Scientist: The target is a NUDIX domain-containing protein from Actinomycetes: MVRDLVAAVEPHDPQEAAHQAWMLEWIGSGAQLFRLEKPSTPPQHLAVYAILIDEPTRSIMIVDHLLAQAWLFPGGHVDDLEDPRVTALREVAEELQITPGFHPEFGDAPFFVTVTQTRGADSHTDVTLWFVFQADRQAFITPDLREFRDVRWVPIDERAWV

The starting minibinder is: MDIQLFDLEELLYVMFKVLKGLGYKEDYIYGSFVQIILNGYDKDDPEDVKKAKEEAKEYFEEIKEIVEKR

Predicted complex (target, then binder):
């Protein structure tokens, strides 16, 4: 299942292809894929990010993280034995209290995959699948303030500024 | 939930790839960059707006070059 999701990705450049190949080898090795204990056990584990787009209004969601002064997407770590597609839906529902569908252009397949080393004393490797959703920006959103300060719909705009 | 930190360039790179993959034109993608960068500036200050647009253009041109050269 996880291997099939990763294998279906069409890489856009050599780094993406290298990340995909590394992930396929990692999965095939029989490694523990899921985080069992915070923050870094095992030191390499599955995560997901959710990209939410409202096509009718041409908007993309980002989240504003107060303390980190960083830009984020909704997401999180894949629970033990959880399907990453279920994780992506669950994280969006938990963090935003909405239930959008996967974007019809990509379906329930990840758009791409990344292997990223996190920062800090509890540094670990996030092995991440990226999913795209078609969401409705008019839907009532209740952000989880333990994760981030606020959510923002950013116009995908041809001439927003003069 | 765990917090994962992205720097601005990584965020914009992901956005460029997703939006381009969905068929958005470059002007649309550039506009989204300006909107994101402006969150770090005062929207009511014309000098801040000018700086945000210039910064967005630098990121946009750099990322476009990376993505198009593959």
């Amino acid at each position: 299942m996880v291997r099939d999701l990763v294998a279906a990705v069409e890489p856009h450049d050599p780094q993406e292809a290298a990340h995909q190949a590394w992930m396929l080898e990692w999965i095939g090795s029989g490694a523990q894929l899921f985080r069992l204990e915070k923050p870094s056990t095992p030191p390499q584990h599955l995560a997901v990010y959710a990209i939410l787009i409202d096509e009718p209004t041409r908007s993309i969601m980002i989240v504003d993280h107060l303390l980190a002064q960083a830009w984020l997407f909704p997401g999180g770590h894949v629970d033990d034995l959880e399907d990453p597609r279920v994780t992506a839906l669950r994280e969006v529902a938990e963090e935003l209290q909405i239930t959008p569908g996967f974007h019809p252009e990509f379906g329930d397949a990840p758009f791409f995959v990344t292997v990223t080393q996190t920062r800090g004393a509890d540094s670990h490797t996030d092995v991440t699948l990226w999913f795209v959703f078609q969401a409705d920006r008019q839907a009532f959103i209740t952000p989880d303030l333990r994760e981030f300060r606020d959510v923002r719909w950013v116009p995908i705009d041809e001439r927003a500024w003069v | 939930m765990d917090i994962q930190l992205f720097d601005l360039e990584e965020l914009l790179y992901v956005m460029f790839k997703v939006l381009k993959g969905l068929g958005y034109k470059e002007d649309y993608i550039y506009g989204s960059f300006v909107q994101i960068i402006l969150n770090g500036y005062d929207k009511d200050d014309p000098e801040d707006v000018k700086k945000a647009k210039e910064e967005a253009k630098e990121y946009f041109e750099e990322i476009k070059e990376i993505v198009e050269k593959r």

Colleague: All structures and outcomes here are computed predictions, with no binding measured.

Scientist: The binder's loop residue Tyr24 hydrogen-bonds to target Glu55 and rests against Arg58 and Ile156. Does Y24L improve predicted affinity?

Colleague: No, predicted affinity is far poorer, and the binder cannot be placed reliably. Leucine probably cannot replace the ring's reach and its hydroxyl. The start remains the working design.

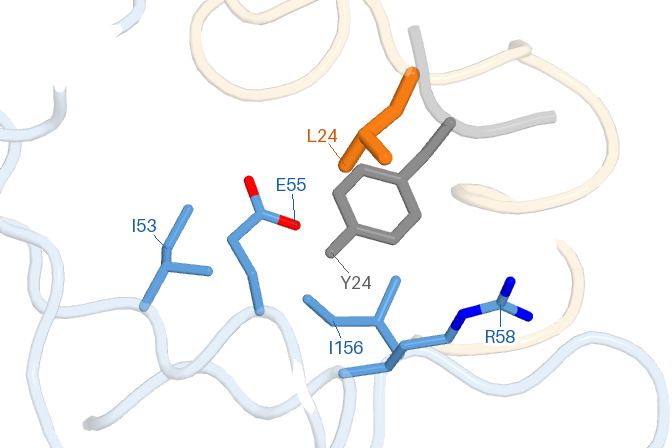
Y24L overlaid on the earlier pose, old side chain gray and new orange, with target Glu55, Arg58 and Ile156 blue. Only one of the repeated predictions is pictured each time, with dashes for its possible hydrogen bonds; the discussion ignores those that don't recur across predictions.

Scientist: Binder Tyr30, in helix 2, has no steady contact. Is Y30F expected to bind less well?

Colleague: No, better binding is expected, so it is kept. The pose shifts and Phe30 meets target Trp161, which may prefer the less polar ring.

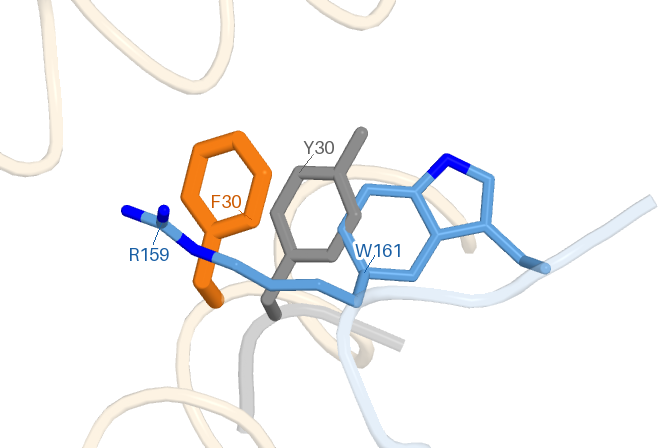
Y30F with target Arg159 and Trp161.

Scientist: In binder helix 1, Asp7 grazes target Arg119, Leu11 touches Trp71, Leu72 and Phe73, and Lys17 forms salt bridges with Asp13 and Glu16. Is D7L+L11H+K17L a predicted gain?

Colleague: Yes, and it becomes the working design. Leu7 meets target Leu72, and Leu17 meets His12, Phe111 and Phe112. His11 nestles among target Tyr49, Leu72, Phe73 and Trp130, hydrogen-bonding to Phe73's backbone. Added nonpolar burial plausibly helps, though no substitution can be credited alone.

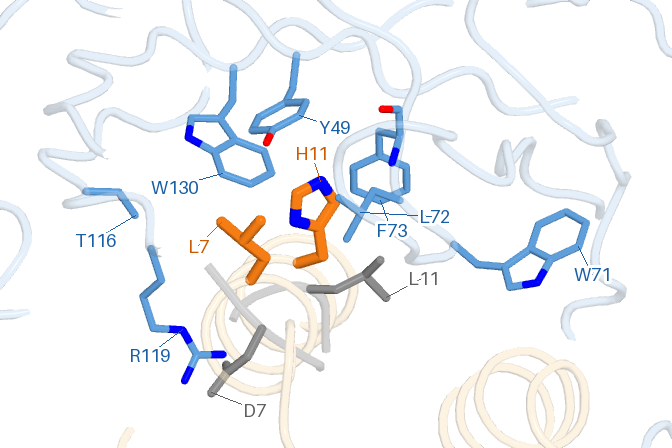
L11H and D7L with target Tyr49, Leu72, Phe73 and Trp130.

Scientist: Binder Glu10 touches target Thr114 and Trp130 and hydrogen-bonds to Thr116, while Gly40, in helix 2, lacks a steady partner. Does E10R+G40Y improve modelled affinity?

Colleague: Yes, and both carry forward. Arg10 hydrogen-bonds to target Gln15. Tyr40 lies against target Ala70 and Trp71 and bonds to the latter's backbone. The pair may work by extending the interface.

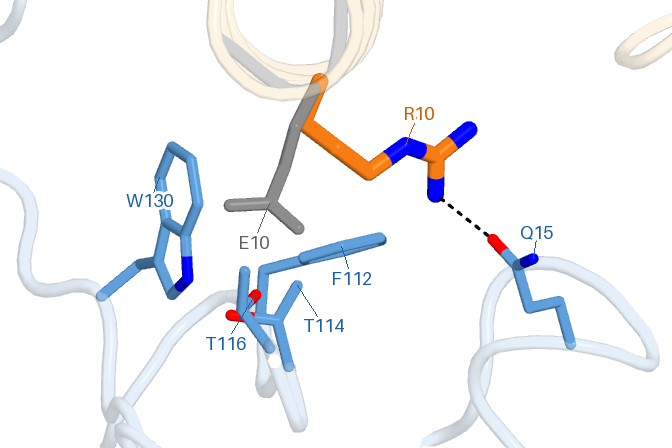
E10R with target Gln15, Thr114 and Thr116.

Scientist: Binder Gln35, in helix 2, touches target Val154 and Pro155, while the binder's loop residue Lys43 has no lasting contact. Would you expect Q35N+K43P to weaken binding?

Colleague: No, comparable binding is expected, and neither is kept. Asn35 adds hydrogen bonds to target Trp161 and Pro155's backbone, perhaps only replacing bonds to water. Pro43 stays unengaged.

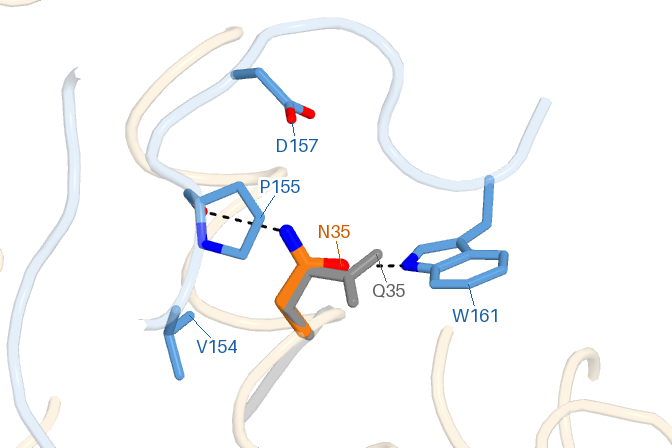
Q35N with target Val154, Pro155 and Trp161.

Scientist: At the binder's ends, Met1 has no stable partner and Arg70 touches target His12. Should M1D+R70N count as a predicted gain?

Colleague: Yes, it becomes the working design. Asp1 remains free, Asn70 meets target Asp13, and binder Arg10 switches its hydrogen bond to target Thr116. These contacts don't clearly explain the gain.

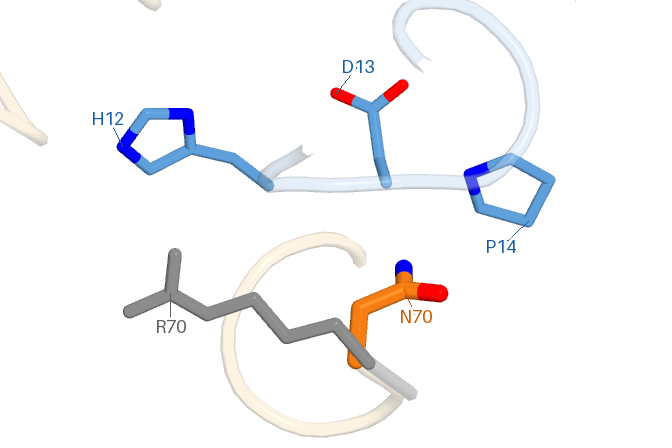
R70N with target His12, Asp13 and Pro14.

Scientist: In binder helix 2, Ser32 skims target Val154, Pro155 and Ile156, and Gln35 touches Val154, Pro155 and Trp161. Does S32W+Q35N raise computed affinity?

Colleague: No, it falls. Trp32 reaches target Ile60, Phe73, Val154 and Ile156, and both new residues hydrogen-bond to the target backbone. However, binder Tyr28 loses its backbone bond to target Asp157, so the added bulk may displace neighbours.

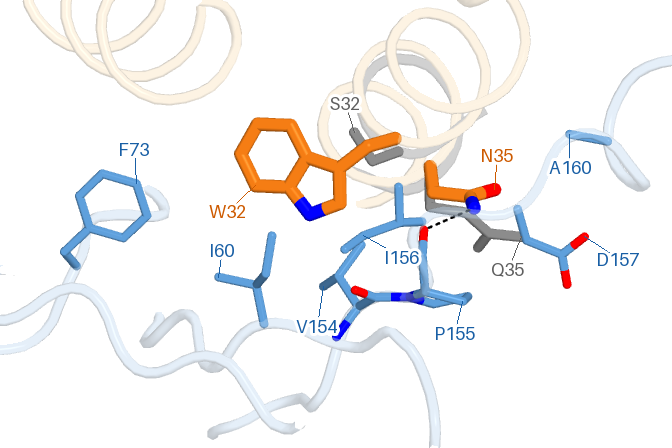
S32W+Q35N with target Ile60, Phe73, Val154 and Pro155.

Scientist: Binder Leu22, in helix 1, touches target His103, Glu105 and Phe106; Ile36, in helix 2, touches target Ile62 and Val154. Is L22N+I36W predicted to bind less well?

Colleague: No, similar binding is predicted, and the working design stands. Asn22 hydrogen-bonds to target Glu55, and Trp36 spreads over target Ile62, Trp71, Leu72 and Phe73. Contacts lost elsewhere may offset these.

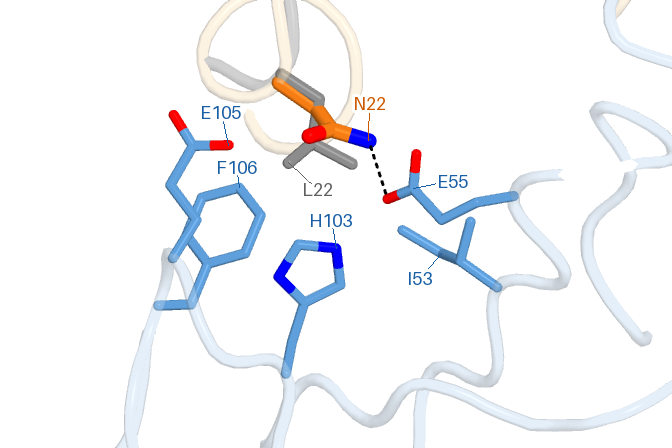
L22N with target Glu55, His103 and Phe106.

Scientist: Binder Lys53, in helix 3, brushes target Trp161 and Val162. Is K53V predicted to gain binding?

Colleague: No, it is neutral and is not kept. Val53 settles against Trp161, apparently adding little where the binder already covers that ring.

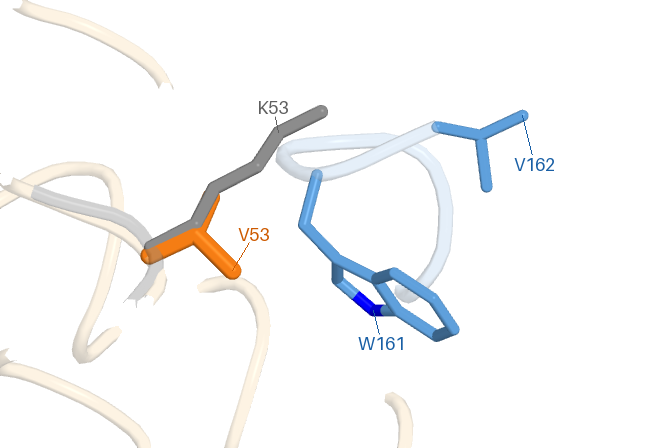
K53V with target Trp161 and Val162.

Scientist: In binder helix 1, Leu7 touches target Leu72, and Leu19 touches target Ile156. Does L7M+L19F improve predicted affinity?

Colleague: No, it is poorer. Both keep their partners, and Phe19 adds target Ile53 and Ile60, but binder Met15 loses target Phe73. The larger ring may crowd this patch.

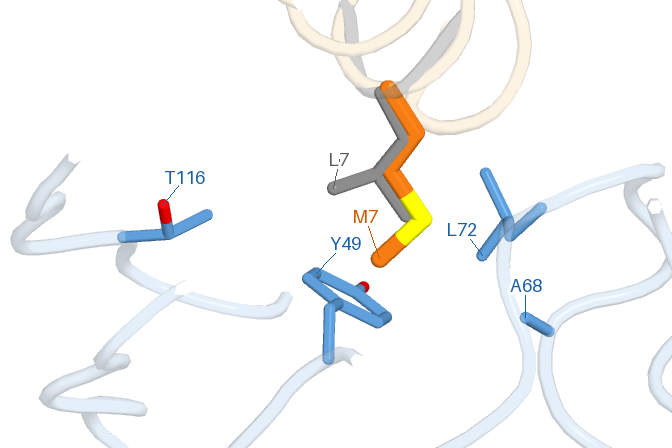
L7M with target Tyr49, Ala68 and Leu72.

Scientist: In binder helix 2, Asp27 touches target Glu158, and Val34 touches target Trp161. Would you expect D27E+V34L to bind less well?

Colleague: Yes, its predicted binding is weaker. Glu27 stays beside Glu158, while Leu34 trades Trp161 for target Ala160. Lost packing on the ring or repulsion between the acids could be responsible.

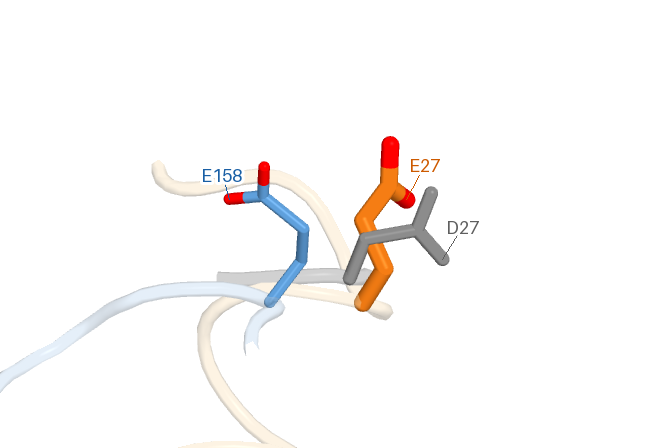
D27E with target Glu158.

Scientist: Binder Tyr28, in helix 2, lies along target Ile156, Asp157 and Glu158, sharing partners with binder Leu19 and Asp27. Is L19Q+D27E+Y28F a predicted gain?

Colleague: No, a large loss is predicted. Gln19 moves to target Ile60 and Glu27 disengages. Phe28 touches target Arg58, Ile156, Asp157 and Trp161, without the backbone bond. Burying a polar amide may be costly, but the substitutions cannot be separated.

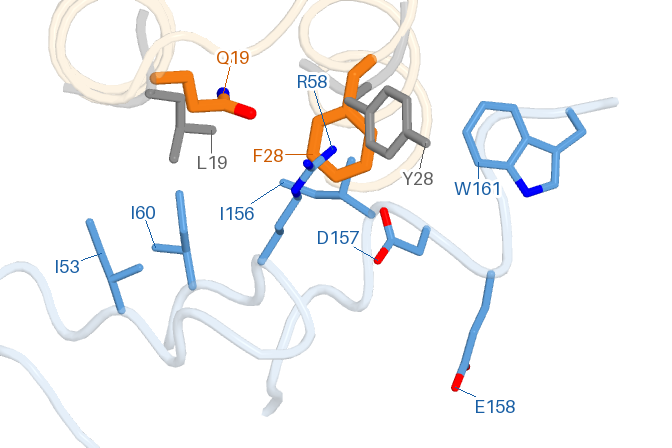
Y28F and L19Q with target Arg58, Ile60, Ile156 and Asp157.

Scientist: Does S32W alone, replacing the serine that skims target Val154 to Ile156, improve modelled affinity?

Colleague: No, it is poorer. Trp32 again reaches target Ile60 and Phe73, and binder Tyr28 again loses its backbone bond. Tryptophan by itself is enough to hurt, probably because space is tight.

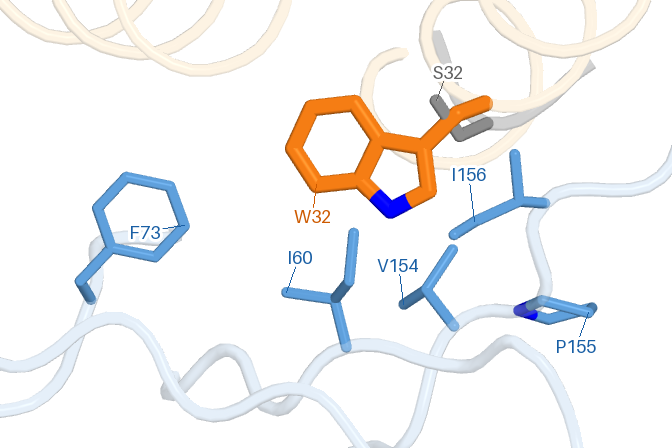
S32W with target Ile60, Phe73, Val154 and Ile156.

Scientist: S32W+I36V+N39S also shrinks binder Ile36, against target Ile62 and Val154, and binder Asn39, against target Trp71 and Arg152. Is it expected to bind less well than the working design?

Colleague: Yes, it is predicted to bind more weakly. Trp32 packs as before, Val36 keeps only Ile62, and Ser39 hydrogen-bonds to Trp71 and Arg152. Smaller neighbours apparently don't compensate for the tryptophan.

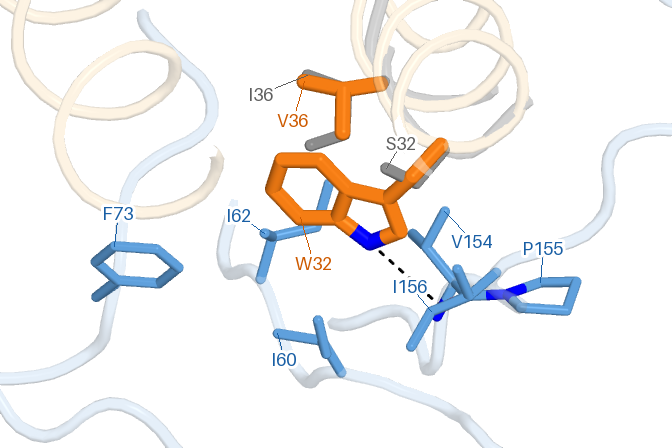
S32W and I36V with target Ile60, Ile62, Phe73 and Val154.

Scientist: In binder helix 1, His11 bonds to target Phe73's backbone, Val14 touches target Phe111, Phe112 and Trp130, and Leu22 lies by target Phe106. Is H11L+V14W+L22W a computed gain?

Colleague: No, computed binding falls sharply and the pose shifts. Leu11 lacks the backbone bond, Trp14 reaches target Ile51, Ile53 and Ile60, and Trp22 meets target Arg58 and Glu105. The large rings probably push helix 1 out of position.

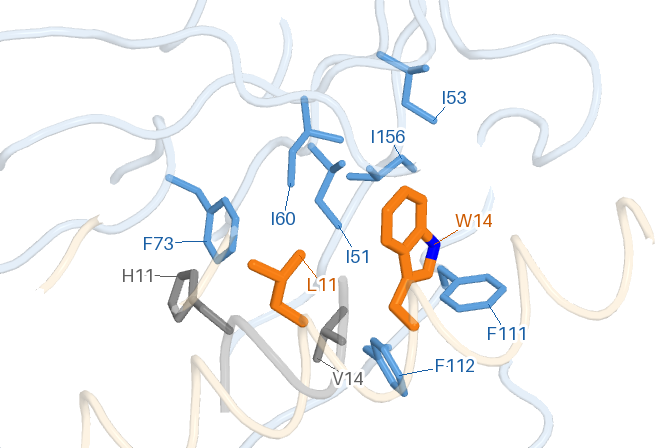
V14W and H11L with target Ile51, Ile60, Phe73 and Phe111.

Scientist: Binder Arg10 hydrogen-bonds to target Thr116, and Ile36 sits against target Ile62 and Val154. Does R10L+I36A improve predicted affinity?

Colleague: No, it is poorer. Leu10 retains target Thr114 and Trp130 but cannot make that bond, and Ala36 only grazes Val154. Either loss could matter.

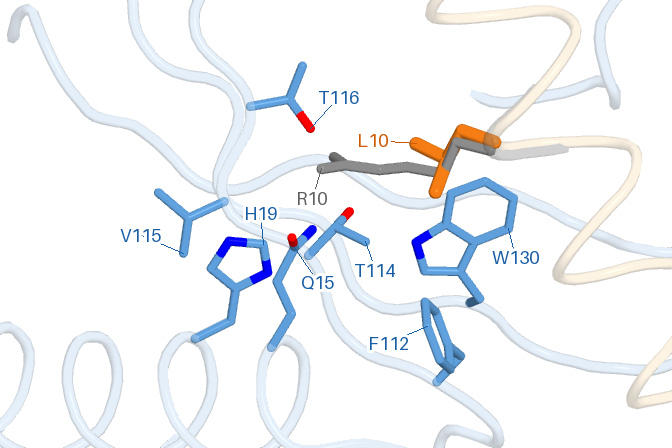
R10L with target Thr114, Thr116 and Trp130.

Scientist: Binder Asp27 sits beside target Glu158. Would you expect D27S to weaken binding?

Colleague: No, comparable binding is expected, so the working design stands. Ser27 hydrogen-bonds to Glu158, a bond that may be worth little where water competes.

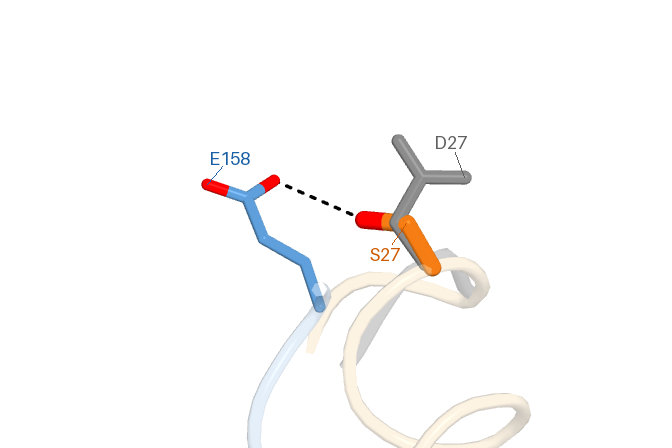
D27S with target Glu158.

Scientist: Which design comes out best overall?

Colleague: The one carrying M1D+D7L+E10R+L11H+K17L+Y30F+G40Y+R70N, predicted to bind far better than the start, with a confidently modelled interface: DDIQLFLLERHLYVMFLVLKGLGYKEDYIFGSFVQIILNYYDKDDPEDVKKAKEEAKEYFEEIKEIVEKN

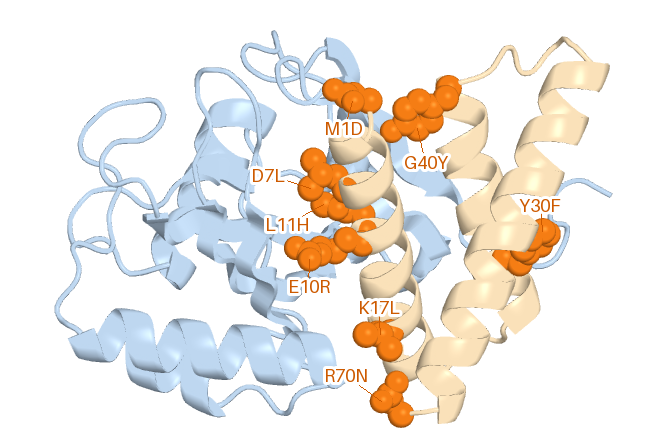
The final complex, target pale blue and binder pale orange, with substituted side chains as orange spheres.

Scientist: What does this target want from a binder?

Colleague: The predictions favor moderately sized nonpolar side chains on binder helix 1: Leu7 against target Leu72, and Val14, Leu17 and Val18 around target Phe111. They also favor residues that both pack and hydrogen-bond, with binder His11 and Tyr40 reaching the target backbone and Arg10 reaching target Thr116. Most of these arrived in groups, so individual credit is uncertain.

Binder Leu19, Tyr24 and Tyr28 cover target Ile156, with the clearest evidence for keeping Tyr24. Binder Val34 covers target Trp161, and Ile36 covers target Ile62. Phenylalanine is favored over tyrosine at binder position 30, although its Trp161 contact does not persist.

The predictions disfavor tryptophan at binder position 32, and combinations that enlarge 14, 19 or 34, make 19 polar or shrink 36. Extra contacts at one position often come with losses elsewhere, so judge the fit of the whole interface.